The target is a STAS domain-containing protein from a Myxococcales bacterium.

Target sequence: MPRADDDNDTLTVSRRRVERLGEVLAYLSVGEFAEELIAIAPVEDEFGVTEQMFAEFARNYASASRELERTTEERAALIGRLQEAVKAMSTPIIDVADGVLTLPIIGVVDGARAADMTERLLDRVATSGARCVIIDVTGVDEIDDETARHLLRMVQGAELLGSYALLVGISPSVATHLVRSSAFESRGFTTFRSLKDGLRECYRYLEDGRRARDRSRR

Starting minibinder: SAALPLAPFLAILDAAIKELLRKAEGNPERQQKILNLRGPILDYARGWVEKTGSKEAKRIYEDYVRSL

A model of the two together, with the target as the first chain:
Amino acid sequence: MPRADDDNDTLTVSRRRVERLGEVLAYLSVGEFAEELIAIAPVEDEFGVTEQMFAEFARNYASASRELERTTEERAALIGRLQEAVKAMSTPIIDVADGVLTLPIIGVVDGARAADMTERLLDRVATSGARCVIIDVTGVDEIDDETARHLLRMVQGAELLGSYALLVGISPSVATHLVRSSAFESRGFTTFRSLKDGLRECYRYLEDGRRARDRSRR
Amino acid sequence: SAALPLAPFLAILDAAIKELLRKAEGNPERQQKILNLRGPILDYARGWVEKTGSKEAKRIYEDYVRSL
Repeated sequence: MPRADDDNDTLTVSRRRVERLGEVLAYLSVGEFAEELIAIAPVEDEFGVTEQMFAEFARNYASASRELERTTEERAALIGRLQEAVKAMSTPIIDVADGVLTLPIIGVVDGARAADMTERLLDRVATSGARCVIIDVTGVDEIDDETARHLLRMVQGAELLGSYALLVGISPSVATHLVRSSAFESRGFTTFRSLKDGLRECYRYLEDGRRARDRSRR
Repeated sequence: SAALPLAPFLAILDAAIKELLRKAEGNPERQQKILNLRGPILDYARGWVEKTGSKEAKRIYEDYVRSL
């Protein structure tokens, strides 16, 4: 005679054991991976295999989540160090000839770096008495409106200090941006394709100035 | 027998996720973090099916996926 009212077809498990599994899942969902919070101690019974599966899942999830977070933090820190290194790079102002300064701009130019370069250039023009200044943007692929304004300030400031200012090495993308800029609507820039061409123009300018002074003295 | 723990594993996790989503009603950011557990759970369950080679476990997994 079968025992039809027997619990043989069902698994009786303490409610607390099932609730613990839900608690662990809740901790995992909010990124709480401390061992005391997510540990499961399986009982050696039929449900214990299910508890073992939860424990394995929880450990694997926690491990993968911590590794992803660590890698993400390492990448963010590296990016931050690279950005600081670029920002800290000094663009040298180079005396290429008697009375001729060059400012080679290389890499990413943001508003703060552009402002710093402007101040350093104008200070150098004032203290050296440079007759010519070449601003070389050959190493610049893209600029924003703020950077374009700083380039204009460099040119205008150098001219106010009595220097002949040139812009060289303009890429197609930079040229497109400068044409759109309100700064270009005024008088534009004296431009050349390369530093070599800019230097040739500086030498012509300096020679013409010498000859004009010589004629007036006679 | 390899299939026996998979059904309660999926049932309990599904019930727990639904309860956590209900408690997080009105908090879309929290709900998304809870839902992000479903992929890893399915991956783990599929790995269990593949490791055991059980046809019954595979059917349980596929029925669960279909119910989502």

All structures and binding outcomes here are computed predictions, not laboratory measurements.

## Candidate 1

Is changing the binder's P to D at position 5 and R to W at position 30 predicted to grip the target more firmly than the reference, the best design so far?

Result: No, far less firmly. In the reference, still the starting design, P5 in helix 1 rests on target V49, T50 and M53, while R30 in helix 2 hydrogen-bonds to target S29. The candidate cannot be placed reliably. Either charge on a largely nonpolar patch or a lost hydrogen bond could be responsible.

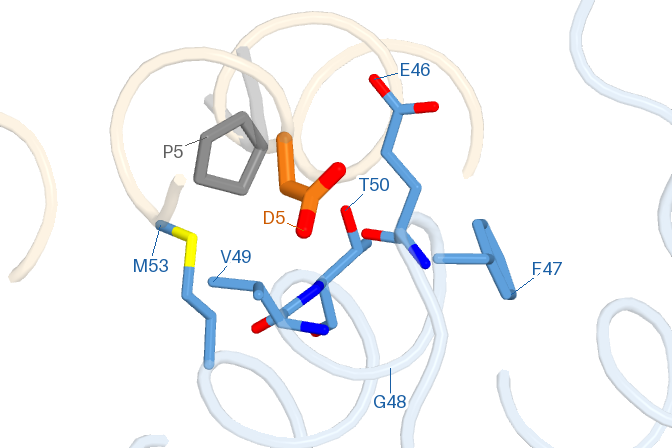
P to D at position 5, overlaid on the reference pose near target V49, T50 and M53, with old side chains gray, new ones orange and target residues blue. Throughout, dashed lines are the polar contacts of just the one model drawn; the discussion ignores those that don't recur across predictions.

## Candidate 2

Do F to M at position 9 and L to Q at position 13 reduce predicted binding?

Result: Yes, sharply. Both helix 1 positions keep their target partners: M53, F54 and F57 for position 9, L25 and F54 for position 13. Binder L20 loses target L25. Flexible methionine and polar glutamine may suit this hydrophobic surface less well, though their effects cannot be separated.

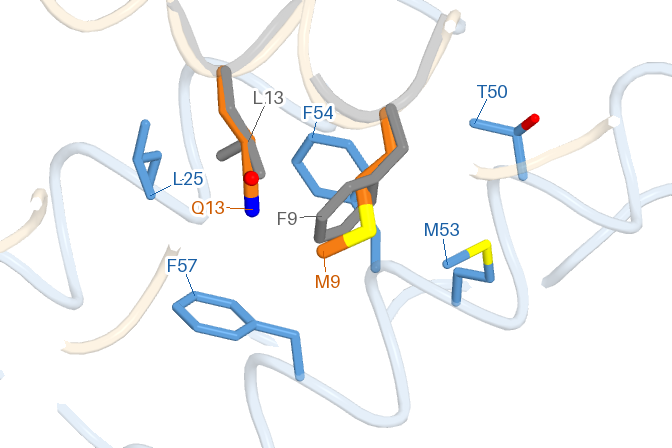
The substitutions at 9 and 13 beside target L25, M53, F54 and F57.

## Candidate 3

Is L to I at position 6 with K to Q at position 33 predicted to be affinity-enhancing, affinity-reducing or neutral?

Result: Affinity-enhancing, and this becomes the reference. Position 6 in helix 1 still only grazes target M53, while position 33 in helix 2 brushes target V30 as well as S29. Binder L37 gains target L28 and F57, but binder F9 loses F57 and L13 loses L25 and F54. These mixed shifts do not clearly explain the gain.

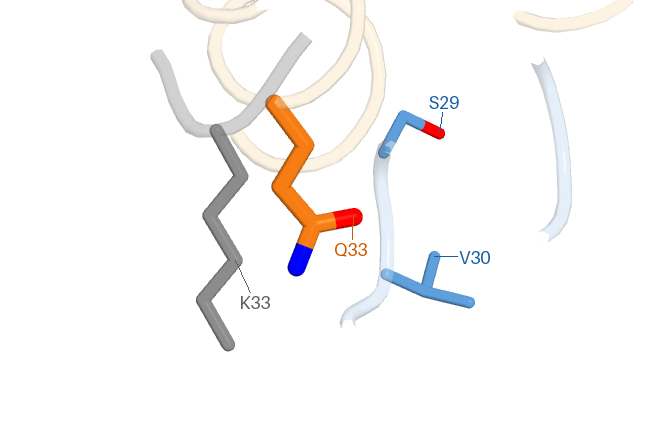
K to Q at position 33 beside target S29 and V30.

## Candidate 4

Would adopting R to M at position 30 and I to T at position 41 improve predicted binding?

Result: No, a large setback, with no dependable bound arrangement. Methionine cannot reproduce arginine's hydrogen bond to target S29, and threonine offers less nonpolar surface than I41, which lies against target F57 from helix 2. Either loss may matter.

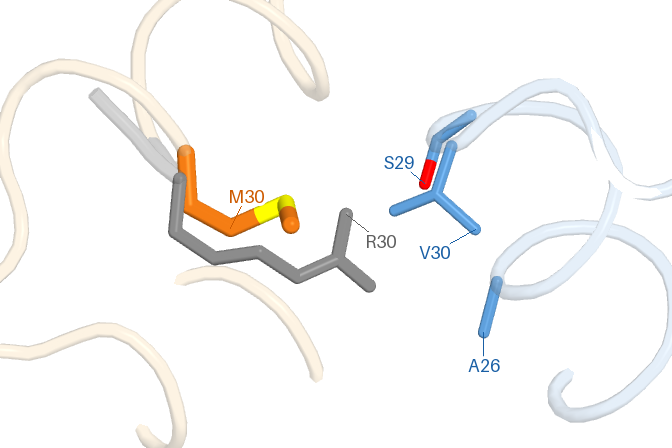
R to M at position 30, overlaid on the reference pose near target A26, S29 and V30.

## Candidate 5

With R to K at position 30 and W to F at position 48, is the modelled hold firmer?

Result: No, less firm. F48 in helix 2 meets target M53 as tryptophan does, but K30 has no lasting contact to replace the bond to target S29. Positive charge alone may be insufficient there, although the smaller ring at 48 could also contribute.

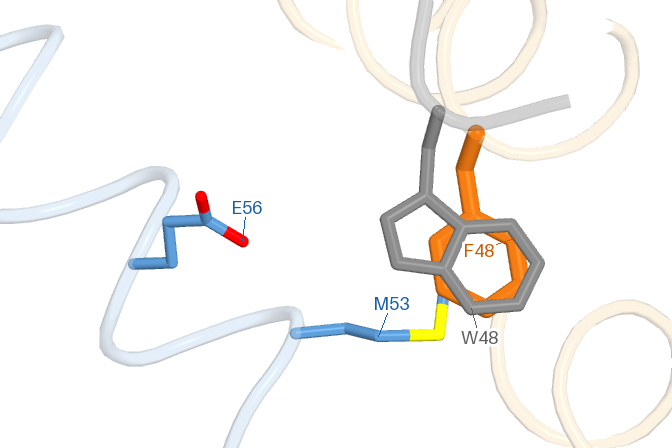
W to F at position 48 beside target M53 and E56.

## Candidate 6

Does Q to E at position 33 weaken computed binding?

Result: No, binding holds about level, and Q33 stays. Both side chains merely skim target S29 and V30, which may be why a negative charge is tolerated.

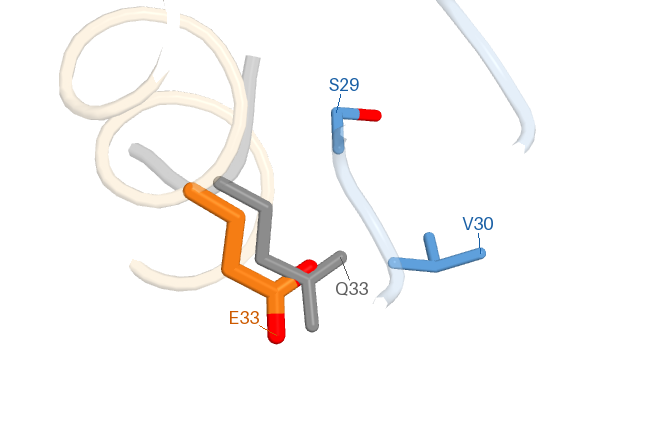
Q to E at position 33 beside target S29 and V30.

## Candidate 7

How do P to H at position 8 and F to W at position 9 affect predicted affinity?

Result: They strongly reduce it, leaving the binder's placement uncertain. In helix 1 of the reference, P8 lightly touches target T50 and F9 nestles against target M53 and F54. Larger rings may crowd this area, but neither substitution is tested alone.

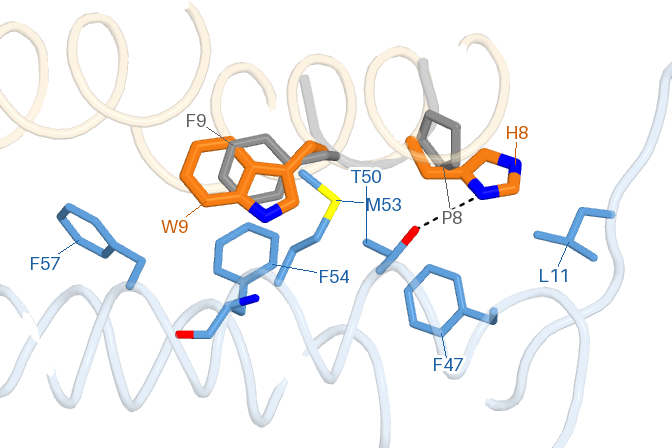
The substitutions at 8 and 9 near target F47, T50, M53 and F54.

## Candidate 8

Would E to D at binder position 56 be a predicted improvement?

Result: No, a lateral change, and it is not kept. This helix 3 position makes no consistent target contact with either residue, so shortening it plausibly matters little.

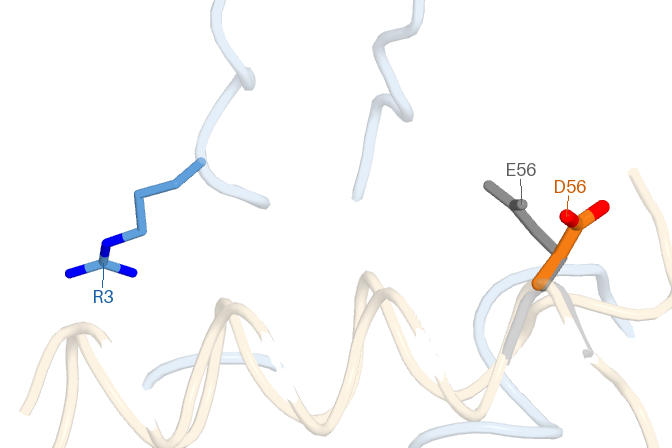
E to D at binder position 56, with target R3.

## Candidate 9

Is A to H at position 3 expected to bind more firmly than the reference?

Result: Yes, more firmly, making this the new reference. Neither residue at this loop position steadily touches the target, and binder I12 loses target V18. The contacts leave the improvement unexplained.

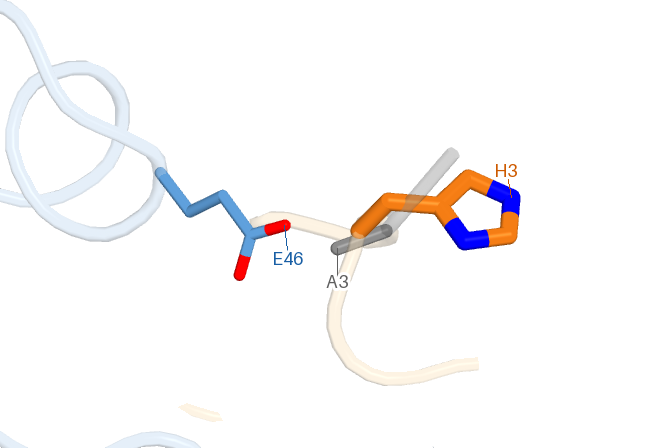
A to H at position 3, with target E46.

## Candidate 10

Does F to L at position 9 reduce predicted binding?

Result: Yes, greatly, and no trustworthy pose emerges. Leucine remains hydrophobic but lacks the flat ring that meets target M53 and F54. This lone substitution suggests that phenylalanine's particular shape matters, consistent with the candidates carrying methionine or tryptophan here.

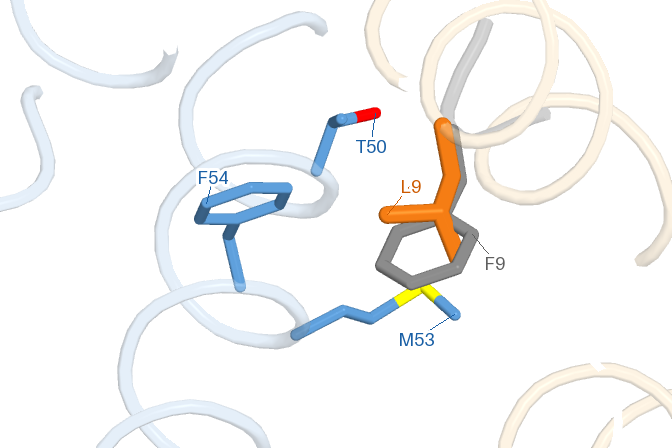
F to L at position 9 near target T50, M53 and F54.

## Candidate 11

Is L to F at position 37 with P to A at position 40 predicted to enhance affinity, reduce it or leave it alone?

Result: It enhances affinity, and both substitutions enter the reference. These helix 2 positions keep their target partners: L25, L28, S29, F57 and Y61 for 37, and F57 and Y61 for 40. Binder I12 regains target V18, while R30 now also lies against target S29 and hydrogen-bonds to its backbone. Phenylalanine may fill the site better, and alanine may steady the helix, but neither can be credited alone.

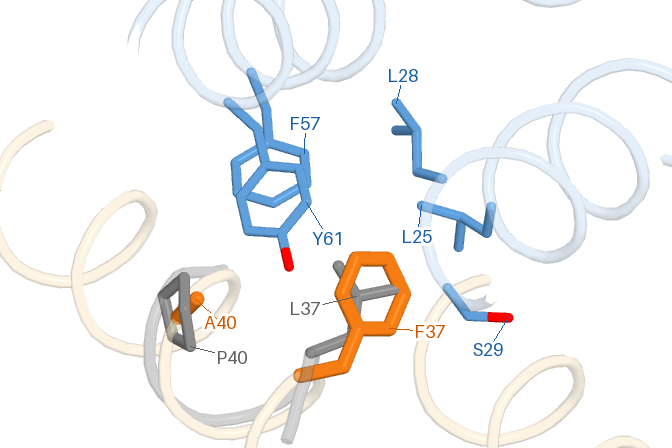
The substitutions at 37 and 40 against target L25, L28, S29, F57 and Y61.

## Candidate 12

Would switching R to Q at position 30 improve the modelled binding?

Result: No, a setback. Arginine bonds to both the side chain and backbone of target S29, whereas glutamine keeps no stable contact. Arginine's reach and multiple hydrogen-bond donors probably matter, which also fits the lysine candidate.

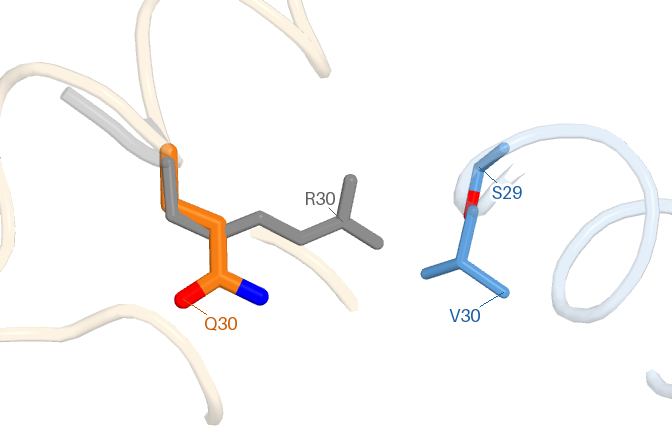
R to Q at position 30 beside target S29 and V30.

## Candidate 13

Do R to L at position 30 and F to L at position 37 tighten the predicted hold?

Result: No, it is far looser, with no well-defined complex. L30 cannot form arginine's bonds to target S29, and L37 gives up the ring beside target F57 and Y61. Earlier references accommodate L37, so losing arginine is the likelier cause, though both may contribute.

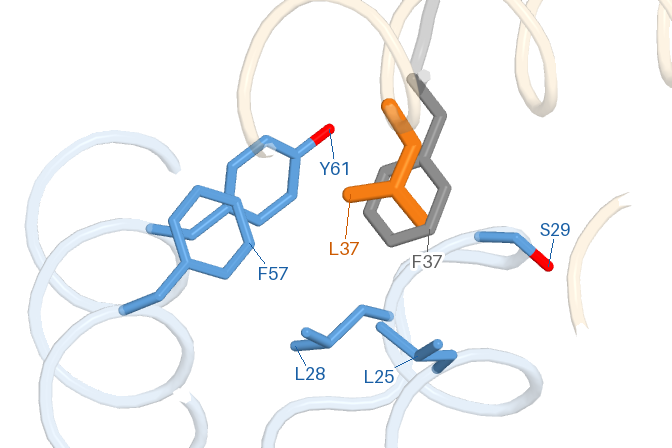
F to L at position 37 near target L25, L28, S29, F57 and Y61.

## Candidate 14

Does Y to V at position 44 lower computed affinity?

Result: Yes, it lowers it. From helix 2, Y44 covers target M53, E56 and F57, hydrogen-bonding to E56 and the backbone of M53. Valine reaches only F57. Binder L4 and P5 pick up target M53, but P5 and P8 lose interactions with target T50, and A40 loses target Y61. Tyrosine's ring and hydroxyl probably both help.

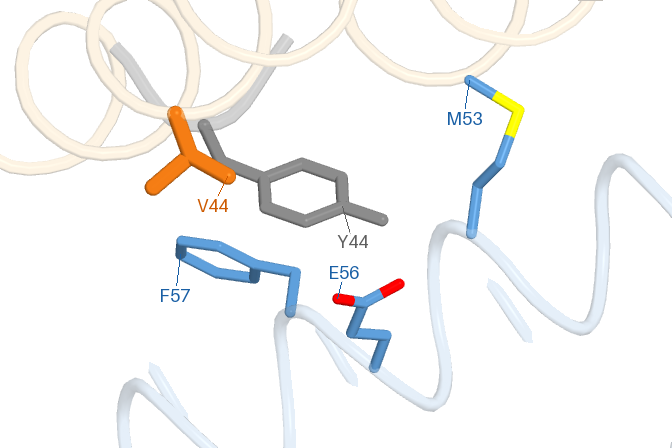
Y to V at position 44 beside target M53, E56 and F57.

## Candidate 15

How would the predictions classify F to H at position 9 with R to I at position 30?

Result: Strongly affinity-reducing, without a convincing binding position. Histidine brings polarity to the site on target M53 and F54, and isoleucine cannot replace the bonds to target S29. Both positions are sensitive on their own, so either could be responsible.

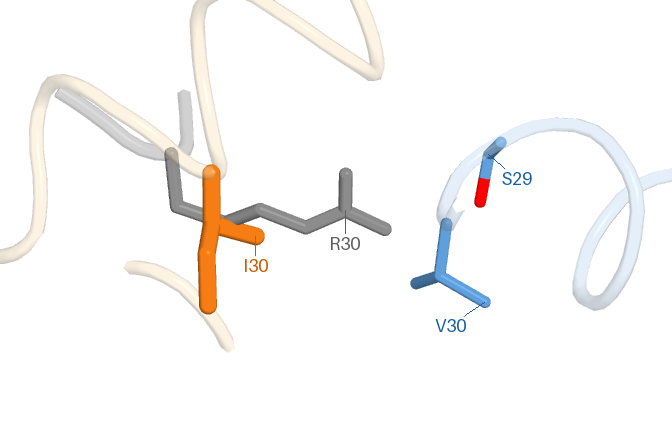
R to I at position 30, overlaid on the reference pose near target S29 and V30.

## What the predictions favor

Candidate 11 is the best overall, predicted to bind far better than the start through a confidently modelled interface. It carries H3, I6, Q33, F37 and A40.

Final sequence: SAHLPIAPFLAILDAAIKELLRKAEGNPERQQQILNFRGAILDYARGWVEKTGSKEAKRIYEDYVRSL

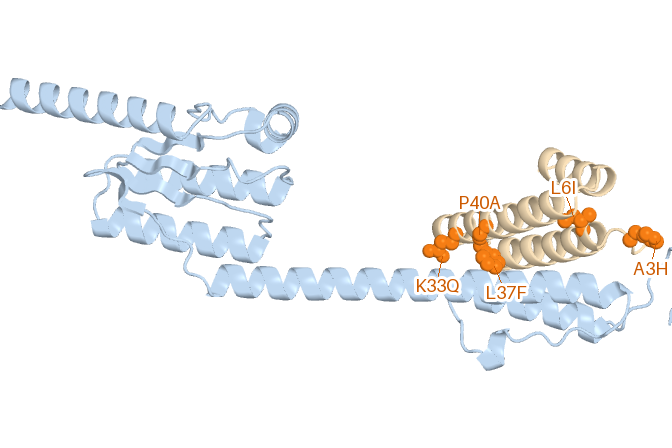
The final complex, with the target pale blue, the binder pale orange and side chains that differ from the start as orange spheres.

The predictions favor two helices covering a largely hydrophobic target surface. In binder helix 1, compact P5 and P8 sit around target T50, F9 meets M53 and F54, and I12 reaches V18, L21, F47 and F54. In helix 2, the favored pairing is aromatic F37 with small A40, both against target F57 and Y61. Nonpolar I41 and W48 add contact with target F57 and M53, respectively.

Hydrogen bonds complete the interface: binder R30 to target S29, binder Y44 to target E56 and M53, and the backbone of binder P5 to target T50.

Binder positions 33 and 56 tolerate the similarly shaped replacements tried. The clearest things to avoid are replacing F9 or R30, even with related residues, and shrinking Y44. Polar substitutions at 5, 8, 13 and 41 also look risky, though each appears only alongside a change at 9 or 30.